Student: What surface of the target does this binder cover?

Tutor: A helical face of a STAS domain-containing protein from Cyanophyceae. It mixes nonpolar side chains with serines, asparagines and charged residues. The binder is a 75-residue helical minibinder.

Student: Here is the target sequence: MQLSRLVYSYRYDLSISEPLTSMTESAELEVKDNEYCVRYHPETKTITFQGELQLSGMDEYAPIMSLLDEVVNQEPPVLTLDLRKLEFLNSSGVNVLLSLVIKVRDKKTMQLMVEGSENIFWQSRSLNNIKRLMPTAQLNFT

And here is the starting binder: SDIQYYIDGAKALLADGKISSKTFQEIFEAFIADAIEEEGIEELEPYLVGYPTDEEAQNAAREAVEVLEKALRAQ

Co-folded model of the target and the binder:
């Protein structure tokens, strides 16, 4: 059985409560397993997705959705999704990404940049809908 | 088909409470528009409407998936 594990990595001073916007540069967030890694890099305001995301149940995506929600709630002025090493993403995963796009758009305070790969077959078709949902999003495929 | 696969995924997220009805409808409509524009599946045009309830949206999605699958088999 493939086990998904939620791993949070925080860099906090213990005396600081976590307001949504003031902790973004000091917090790294990660959800990792043998097959994949989703990580937030606060220095560059970038979420990287790596590997193969083929989680079978919606509950298994919940840790990833929680990471994404936490980042969006920090409202970085520019958020980058780096998908260039995400070799596979199943239908639930694509919909998790699209729901993130909707949340980013609805903040009305953010710009979204998406870095994808022309060589990864699921990306060209599945990511077109990002522009339908958020016309101001910038997609760059290499 | 890829679009059928993705619509089924969005229905599962809605059923599990991971996305709202509004979010589901936006995602559903985006995939329908994509199928019409990129695959030429004009039989899906009737499904590009707003639905007042979650039940109607999910019924429309089920019907749209059947229409999509039939259209793709005919290609």
């Amino acid at each position: 059985m493939q086990l998904s594990r939620l791993v949070y990595s925080y860099r906090y001073d213990l005396s600081i409560s976590e307001p949504l916007t003031s902790m973004t540069e000091s917090a790294e967030l990660e959800v990792k397993d043998n097959e994949y890694c989703v990580r937030y890099h606060p220095e560059t305001k970038t979420i990287t997705f790596q590997g193969e995301l083929q989680l079978s149940g919606m509950d298994e995506y919940a840790p990833i959705m929680s990471l994404l929600d936490e980042v969006v709630n920090q409202e970085p002025p520019v958020l980058t999704l780096d998908l260039r090493k995400l070799e596979f993403l199943n239908s639930s995963g694509v919909n998790v990404l699209l729901s993130l796009v909707i949340k980013v758009r609805d903040k009305k305070t953010m710009q979204l940049m998406v870095e994808g790969s022309e060589n990864i077959f699921w990306q060209s078709r599945s990511l077109n809908n990002i522009k339908r949902l958020m016309p101001t999003a910038q997609l760059n495929f290499t | 088909s890829d679009i059928q696969y993705y619509i089924d995924g969005a229905k599962a997220l809605l059923a599990d409470g991971k996305i709202s009805s509004k979010t589901f409808q936006e995602i559903f409509e985006a995939f329908i528009a994509d199928a019409i524009e990129e695959e030429g599946i004009e039989e899906l045009e009737p499904y590009l409407v707003g639905y007042p309830t979650d039940e109607e949206a999910q019924n429309a999605a089920r019907e749209a998936v059947e229409v999509l699958e039939k259209a793709l088999r005919a290609q």

What kind of evidence do we have?

Tutor: Every structure and binding effect here is a computational prediction, with no experimental measurement behind it.

Student: The binder's Phe31, in helix 2, rests against the target's Leu98 and Asn129. True or false: Phe31Tyr would favor binding.

Tutor: True, as predicted, so it carries forward. The ring keeps Leu98, leaves Asn129, and now touches and hydrogen-bonds to the target's Asn95. Giving that amide a hydroxyl partner probably outweighs the contacts that binder residues Ala12 and Lys18 lose with the target's Met58.

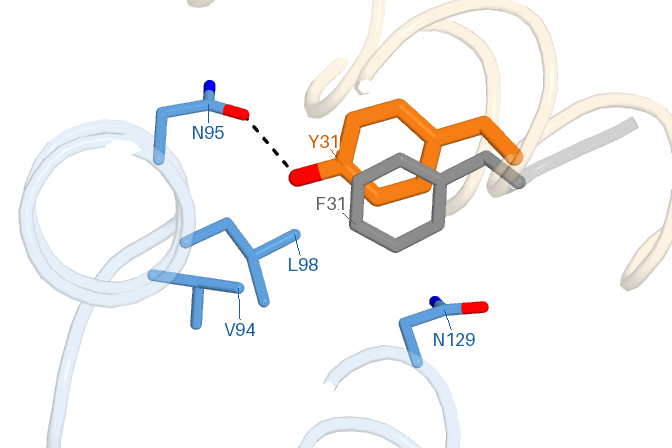
Phe31Tyr, with the old side chain gray, the new one orange, and target residues Val94, Asn95, Leu98 and Asn129 blue. In every panel, a dashed line is a polar contact in that particular model; the text follows the consensus of the predictions, so the two can differ.

Student: Ala33, in the same helix, grazes the target's Arg132. Does Ala33Lys make this a weaker binder?

Tutor: It is predicted to be stronger, in fact, and becomes the best design so far. Lysine also only grazes Arg132, while the binder's Lys18 regains Met58. The local contacts don't explain the gain.

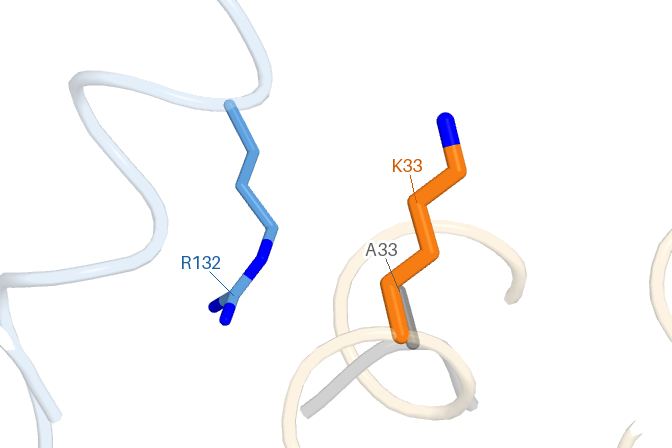
Ala33Lys beside the target's Arg132.

Student: What happens when the binder carries Asp54Phe? That aspartate, in helix 4, has no lasting contact with the target.

Tutor: Predicted binding deteriorates sharply, so aspartate stays. Phenylalanine finds no steady partner either, so any cause is presumably indirect.

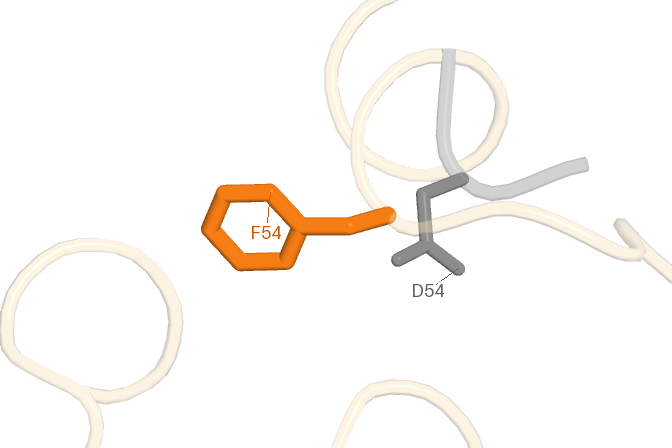
Asp54Phe, with no target residue near enough to draw.

Student: Suppose Val65Ile is introduced, also in helix 4 and off the interface. What happens to binding?

Tutor: It stays about level in the predictions, and valine remains. Isoleucine doesn't engage the target either, and the binder seems to tolerate the extra carbon.

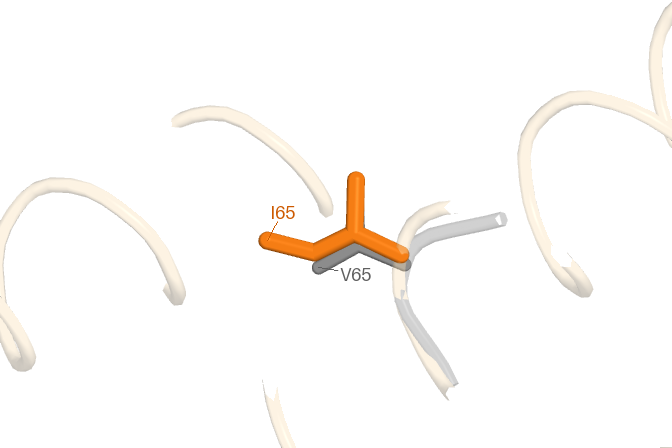
Val65Ile, with no target residue close enough to show.

Student: Asp34, in binder helix 2, forms a salt bridge with the target's Arg132. True or false: Asp34Asn would favor binding.

Tutor: False; it is predicted to disfavor binding heavily and is dropped. Asparagine merely brushes the target's Asn128, Asn129 and Arg132. It is similar in size to aspartate but neutral, which suggests the charge matters. New bridges from the binder's Asp2 to the target's Arg125, and from its Glu38 to Arg132, don't compensate.

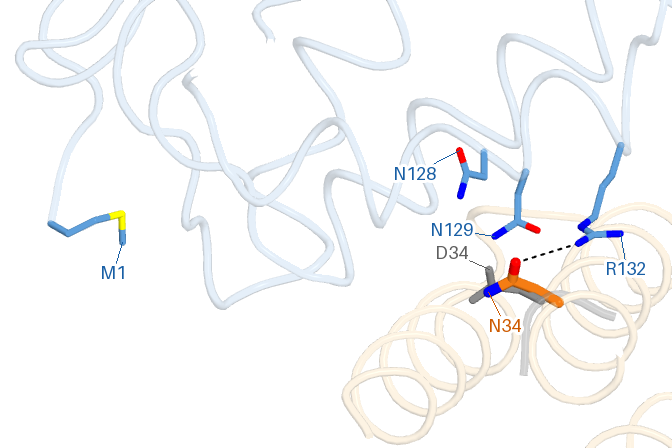
Asp34Asn with target residues Asn128, Asn129 and Arg132.

Student: The binder's loop residue Ile19 skims the target's Ser99, while Glu37 and Glu39 in helix 2 pair with Arg132 and Arg125. Would Ile19Val/Glu37Arg/Glu39Phe weaken binding?

Tutor: Yes, the mutant is modelled as weaker and isn't kept. Val19 skims Met58, Arg37 puts a positive charge near Arg132, and Phe39 has no steady partner. The binder also shifts, trading several helix 1 contacts. Losing two salt bridges is a plausible cause, but the three mutations can't be separated.

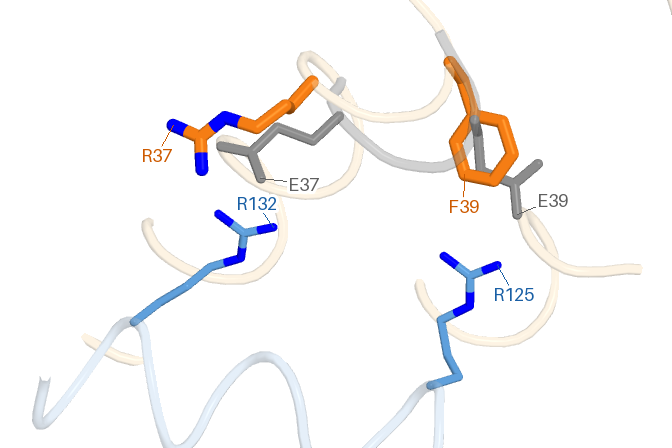
Glu37Arg/Glu39Phe with the target's Arg125 and Arg132.

Student: Ala12, in binder helix 1, just reaches the target's Met58. What happens with Ala12Leu?

Tutor: Computed binding stays about level, so alanine remains. Leucine settles against Met58, but the binder's Lys18 loses its contact there, so one contact may simply replace another.

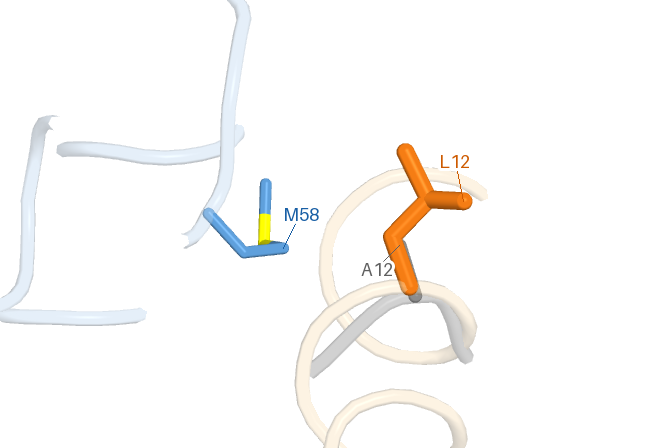
Ala12Leu beside the target's Met58.

Student: The binder's Lys33 only brushes Arg132. If it gives way in Lys33Gly, what happens?

Tutor: Predicted binding decreases greatly, and lysine stays. Glycine still brushes Arg132, but the neighboring Asp34 loses its salt bridge. Glycine makes a backbone more flexible, so it may loosen the helical turn that positions that aspartate.

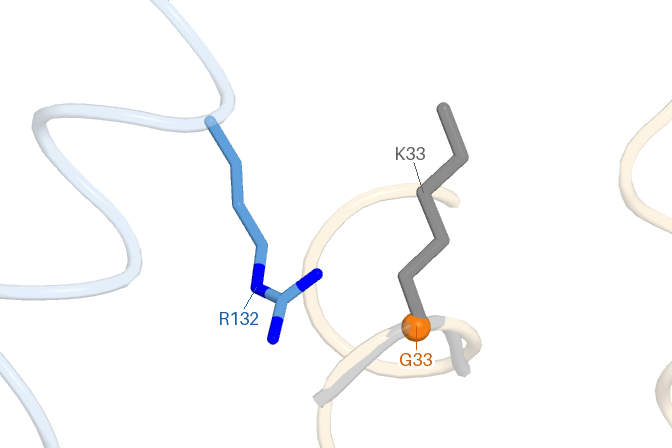
Lys33Gly beside the target's Arg132.

Student: Back to the binder's Asp34 and its bridge to Arg132. True or false: Asp34Ala would favor binding.

Tutor: False; it is expected to disfavor binding and is set aside. Alanine makes only glancing contact with the target's Asn129 and Arg132. The binder's Ala30 loses Arg132, although Glu38 picks up a bridge to it. Both neutral replacements point to a need for negative charge here. The contacts don't explain why alanine costs less than asparagine.

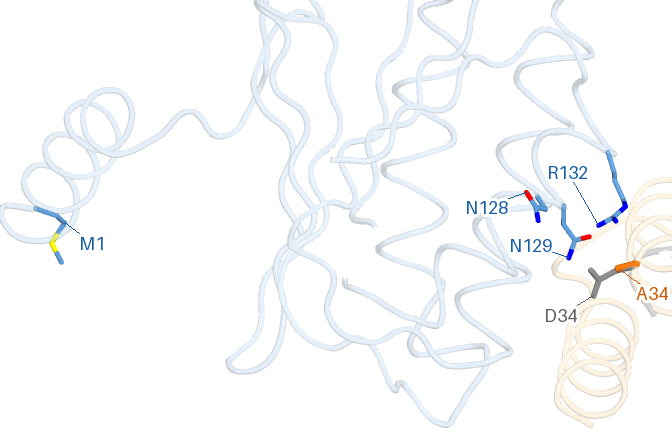
Asp34Ala with target residues Asn128, Asn129 and Arg132.

Student: I wonder about Lys33Glu, where the binder's lysine lightly touches Arg132. Is that a weaker binder?

Tutor: Yes, weaker by prediction, so lysine stays. Despite its opposite charge, glutamate forms no bridge and barely reaches Arg132. It may instead repel the binder's nearby Glu29, Asp34 and Glu37.

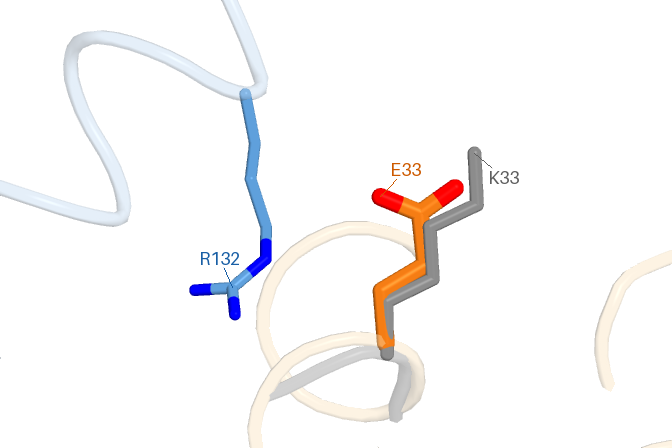
Lys33Glu beside the target's Arg132.

Student: The binder's loop residue Lys18 lies against the target's Met58 and Met65 and pairs with Asp59. In helix 2, Ile27 sits on the target's Leu98, Ser99 and Ile102, and Glu38 grazes Arg132. What happens with Lys18Met/Ile27His/Glu38Tyr?

Tutor: Predicted binding deteriorates severely, and none of these is kept. The mutant can't be placed reliably on the target, so its contacts are unknown. A polar histidine on a nonpolar patch could contribute, as could the loss of lysine's charge.

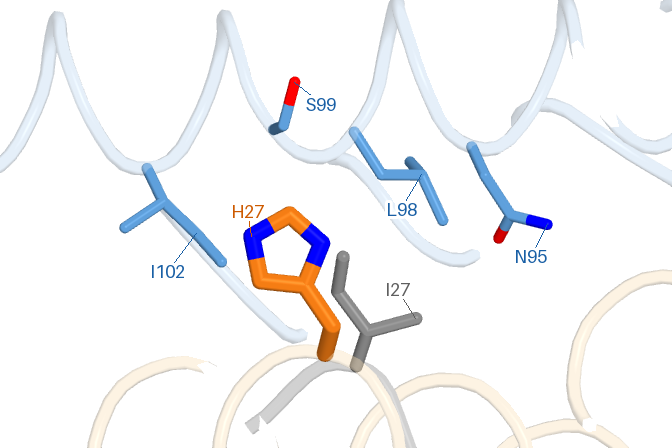
Ile27His, laid onto the earlier design's pose, with target residues Asn95, Leu98, Ser99 and Ile102.

Student: Suppose the binder's Glu37, which bridges to Arg132, changes alone as Glu37Lys. What happens?

Tutor: Modelled binding decreases, so glutamate stays. Lysine puts a positive charge beside the arginine, probably turning attraction into repulsion. This single mutation supports what the mutant containing Glu37Arg could only suggest.

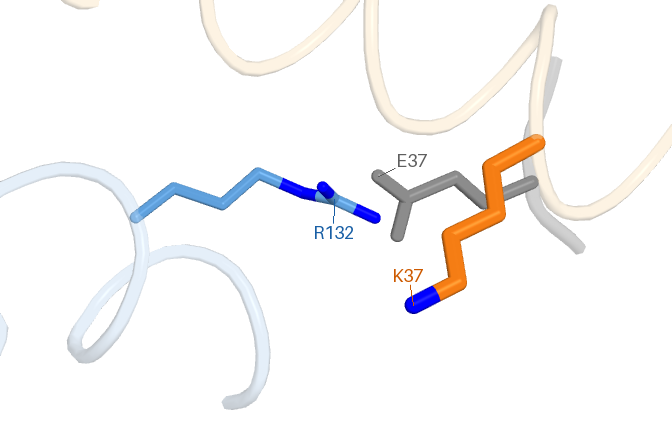
Glu37Lys beside the target's Arg132.

Student: The binder's Ala10, in helix 1, grazes the target's Asn95, Lys33 grazes Arg132, and Glu63 in helix 4 has no steady target partner. True or false: Ala10Thr/Lys33Ala/Glu63Lys would favor binding.

Tutor: True in the predictions, making this the best design so far. The restored Ala33 now nestles against Arg132, while Thr10 and Lys63 make no lasting target contact. Helix 1 changes its grip: Asp2 bridges to the target's Arg125, and Tyr5 leans on Arg125 and hydrogen-bonds to Asn129. Meanwhile, the binder's Tyr6 gives up the target's Ser91 and a backbone hydrogen bond to Asn95, and Leu13 leaves Met58.

That rearrangement may underlie the gain, but no single mutation can take credit. Since lysine beats alanine in the earlier comparison, the preference at position 33 may depend on context, or the other mutations may outweigh it.

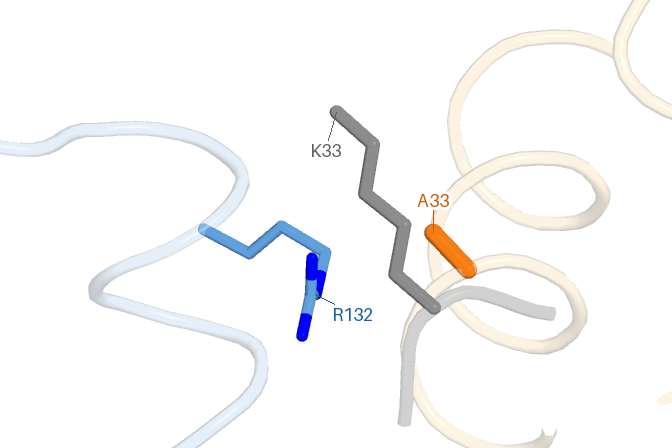
Lys33Ala beside the target's Arg132.

Student: Now the binder's Ala12 touches the target's Ser91, Lys18 pairs with Asp59, and Ala30 in helix 2 rests on Leu133. Does Ala12Asn/Lys18Tyr/Ala30Gln make a weaker binder?

Tutor: Yes, it is predicted to be far weaker and is discarded. Yet Asn12 hydrogen-bonds to Ser91, Tyr18 touches the target's Met65 and hydrogen-bonds to Ser99, and Gln30 lies against Asn129, Arg132 and Leu133. Added contacts may not repay a lost salt bridge or the cost of taking polar groups out of water, though the blame can't be assigned.

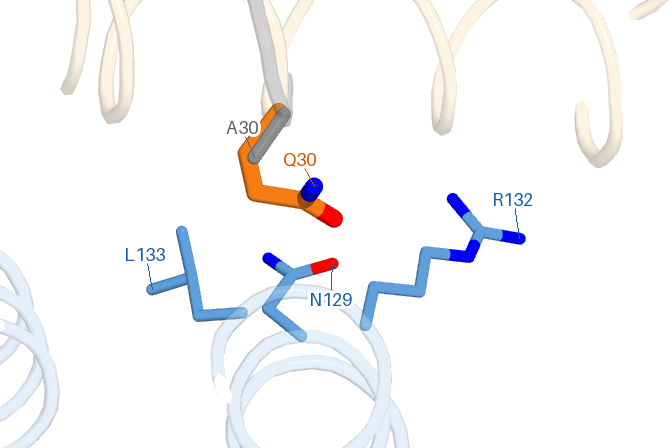
Ala30Gln with target residues Asn129, Arg132 and Leu133.

Student: The binder's Ile27 presses against the target's Leu98 and Ile102. What happens with Ile27Pro?

Tutor: Computed binding deteriorates drastically, and isoleucine stays. No reliable bound arrangement emerges. Proline lacks the backbone hydrogen that a helix uses for bonding, so it probably distorts helix 2 as well as removing nonpolar bulk.

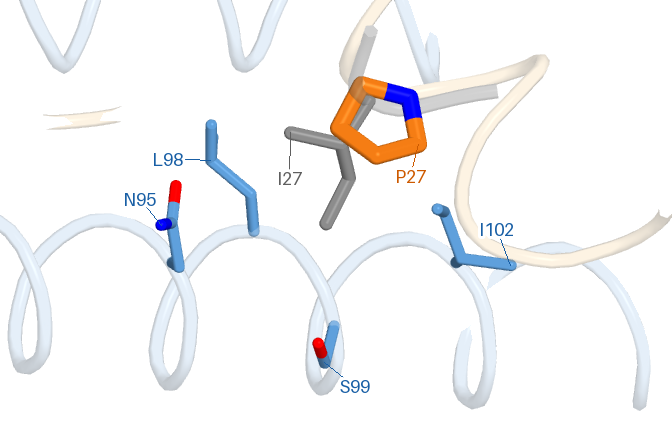
Ile27Pro, laid onto the earlier design's pose, with target residues Asn95, Leu98, Ser99 and Ile102.

Student: Say the binder takes Asp16Met/Ile27Leu/Ala30Lys. Its loop residue Asp16 touches Met58, Ile27 covers Leu98 and Ile102, and Ala30 meets Leu133. What happens?

Tutor: Predicted binding falls steeply, so the mutant is dropped. Again there is no trustworthy placement from which to read contacts. Lysine may crowd Leu133 or repel Arg132, and leucine branches differently from isoleucine, but this doesn't show that Ile27Leu alone would hurt.

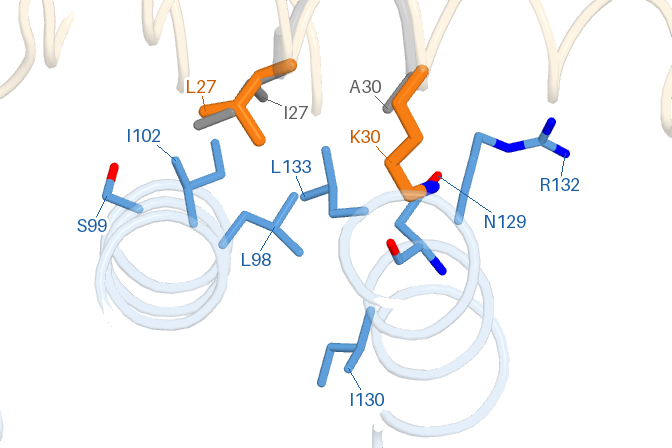
Ile27Leu/Ala30Lys, laid onto the earlier design's pose, with target residues including Leu98, Ile102, Arg132 and Leu133.

Student: The binder's Tyr31 hydrogen-bonds to Asn95, while Glu29 in helix 2 and Asp54 have no steady target contacts. True or false: Glu29Lys/Tyr31Phe/Asp54Phe would favor binding.

Tutor: False; predicted binding is about unaffected, and the best design so far stands. Phe31 rests on Leu98 without the hydrogen bond, and the other two remain off the interface. Earlier, Asp54Phe alone is very costly and tyrosine beats phenylalanine. Glu29Lys or the changed background might compensate, but the contacts don't say how.

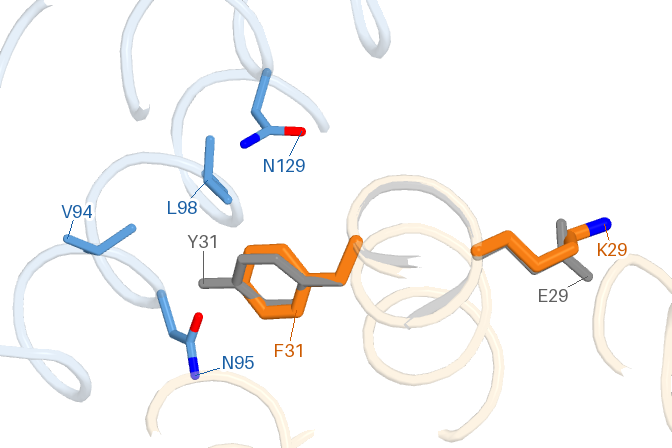
Glu29Lys/Tyr31Phe with target residues Val94, Asn95, Leu98 and Asn129.

Student: Which design is best overall?

Tutor: The one carrying Ala10Thr/Phe31Tyr/Glu63Lys, with position 33 back at alanine. It is predicted to bind far better than the start, with a confidently modelled interface.

Its sequence is: SDIQYYIDGTKALLADGKISSKTFQEIFEAYIADAIEEEGIEELEPYLVGYPTDEEAQNAARKAVEVLEKALRAQ

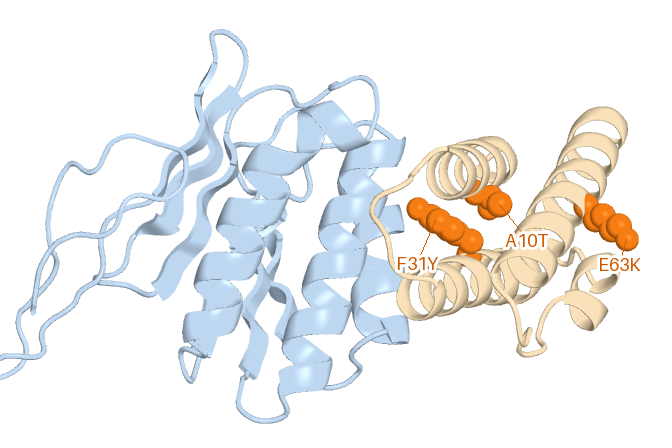
The final complex, with the target pale blue, the binder pale orange, and side chains that differ from the start as orange spheres.

Student: So what does this target want from a binder?

Tutor: The predictions favor acidic side chains at binder positions 34 and 37, facing the target's Arg132, and single mutations support both. They also favor keeping nonpolar Ile27 on Leu98 and Ile102 and small Ala30 on Leu133, though that evidence comes from proline or combined mutations. Tyrosine at 31 offers the target's Asn95 a hydrogen bond, with a benefit that may depend on context.

Around these, the modelled binder sets Asp2, Tyr5 and Tyr6 against the target's Arg125, Lys18 against Asp59, and Glu26 against Ile102 and Arg105, although none of these is tested alone.

The predictions argue against neutralizing position 34, putting a positive charge at 37, placing glycine or glutamate at 33, or placing proline at 27. Overall, they favor an intact helix 2 that fits the target's nonpolar patch and holds negative charges beside its arginines.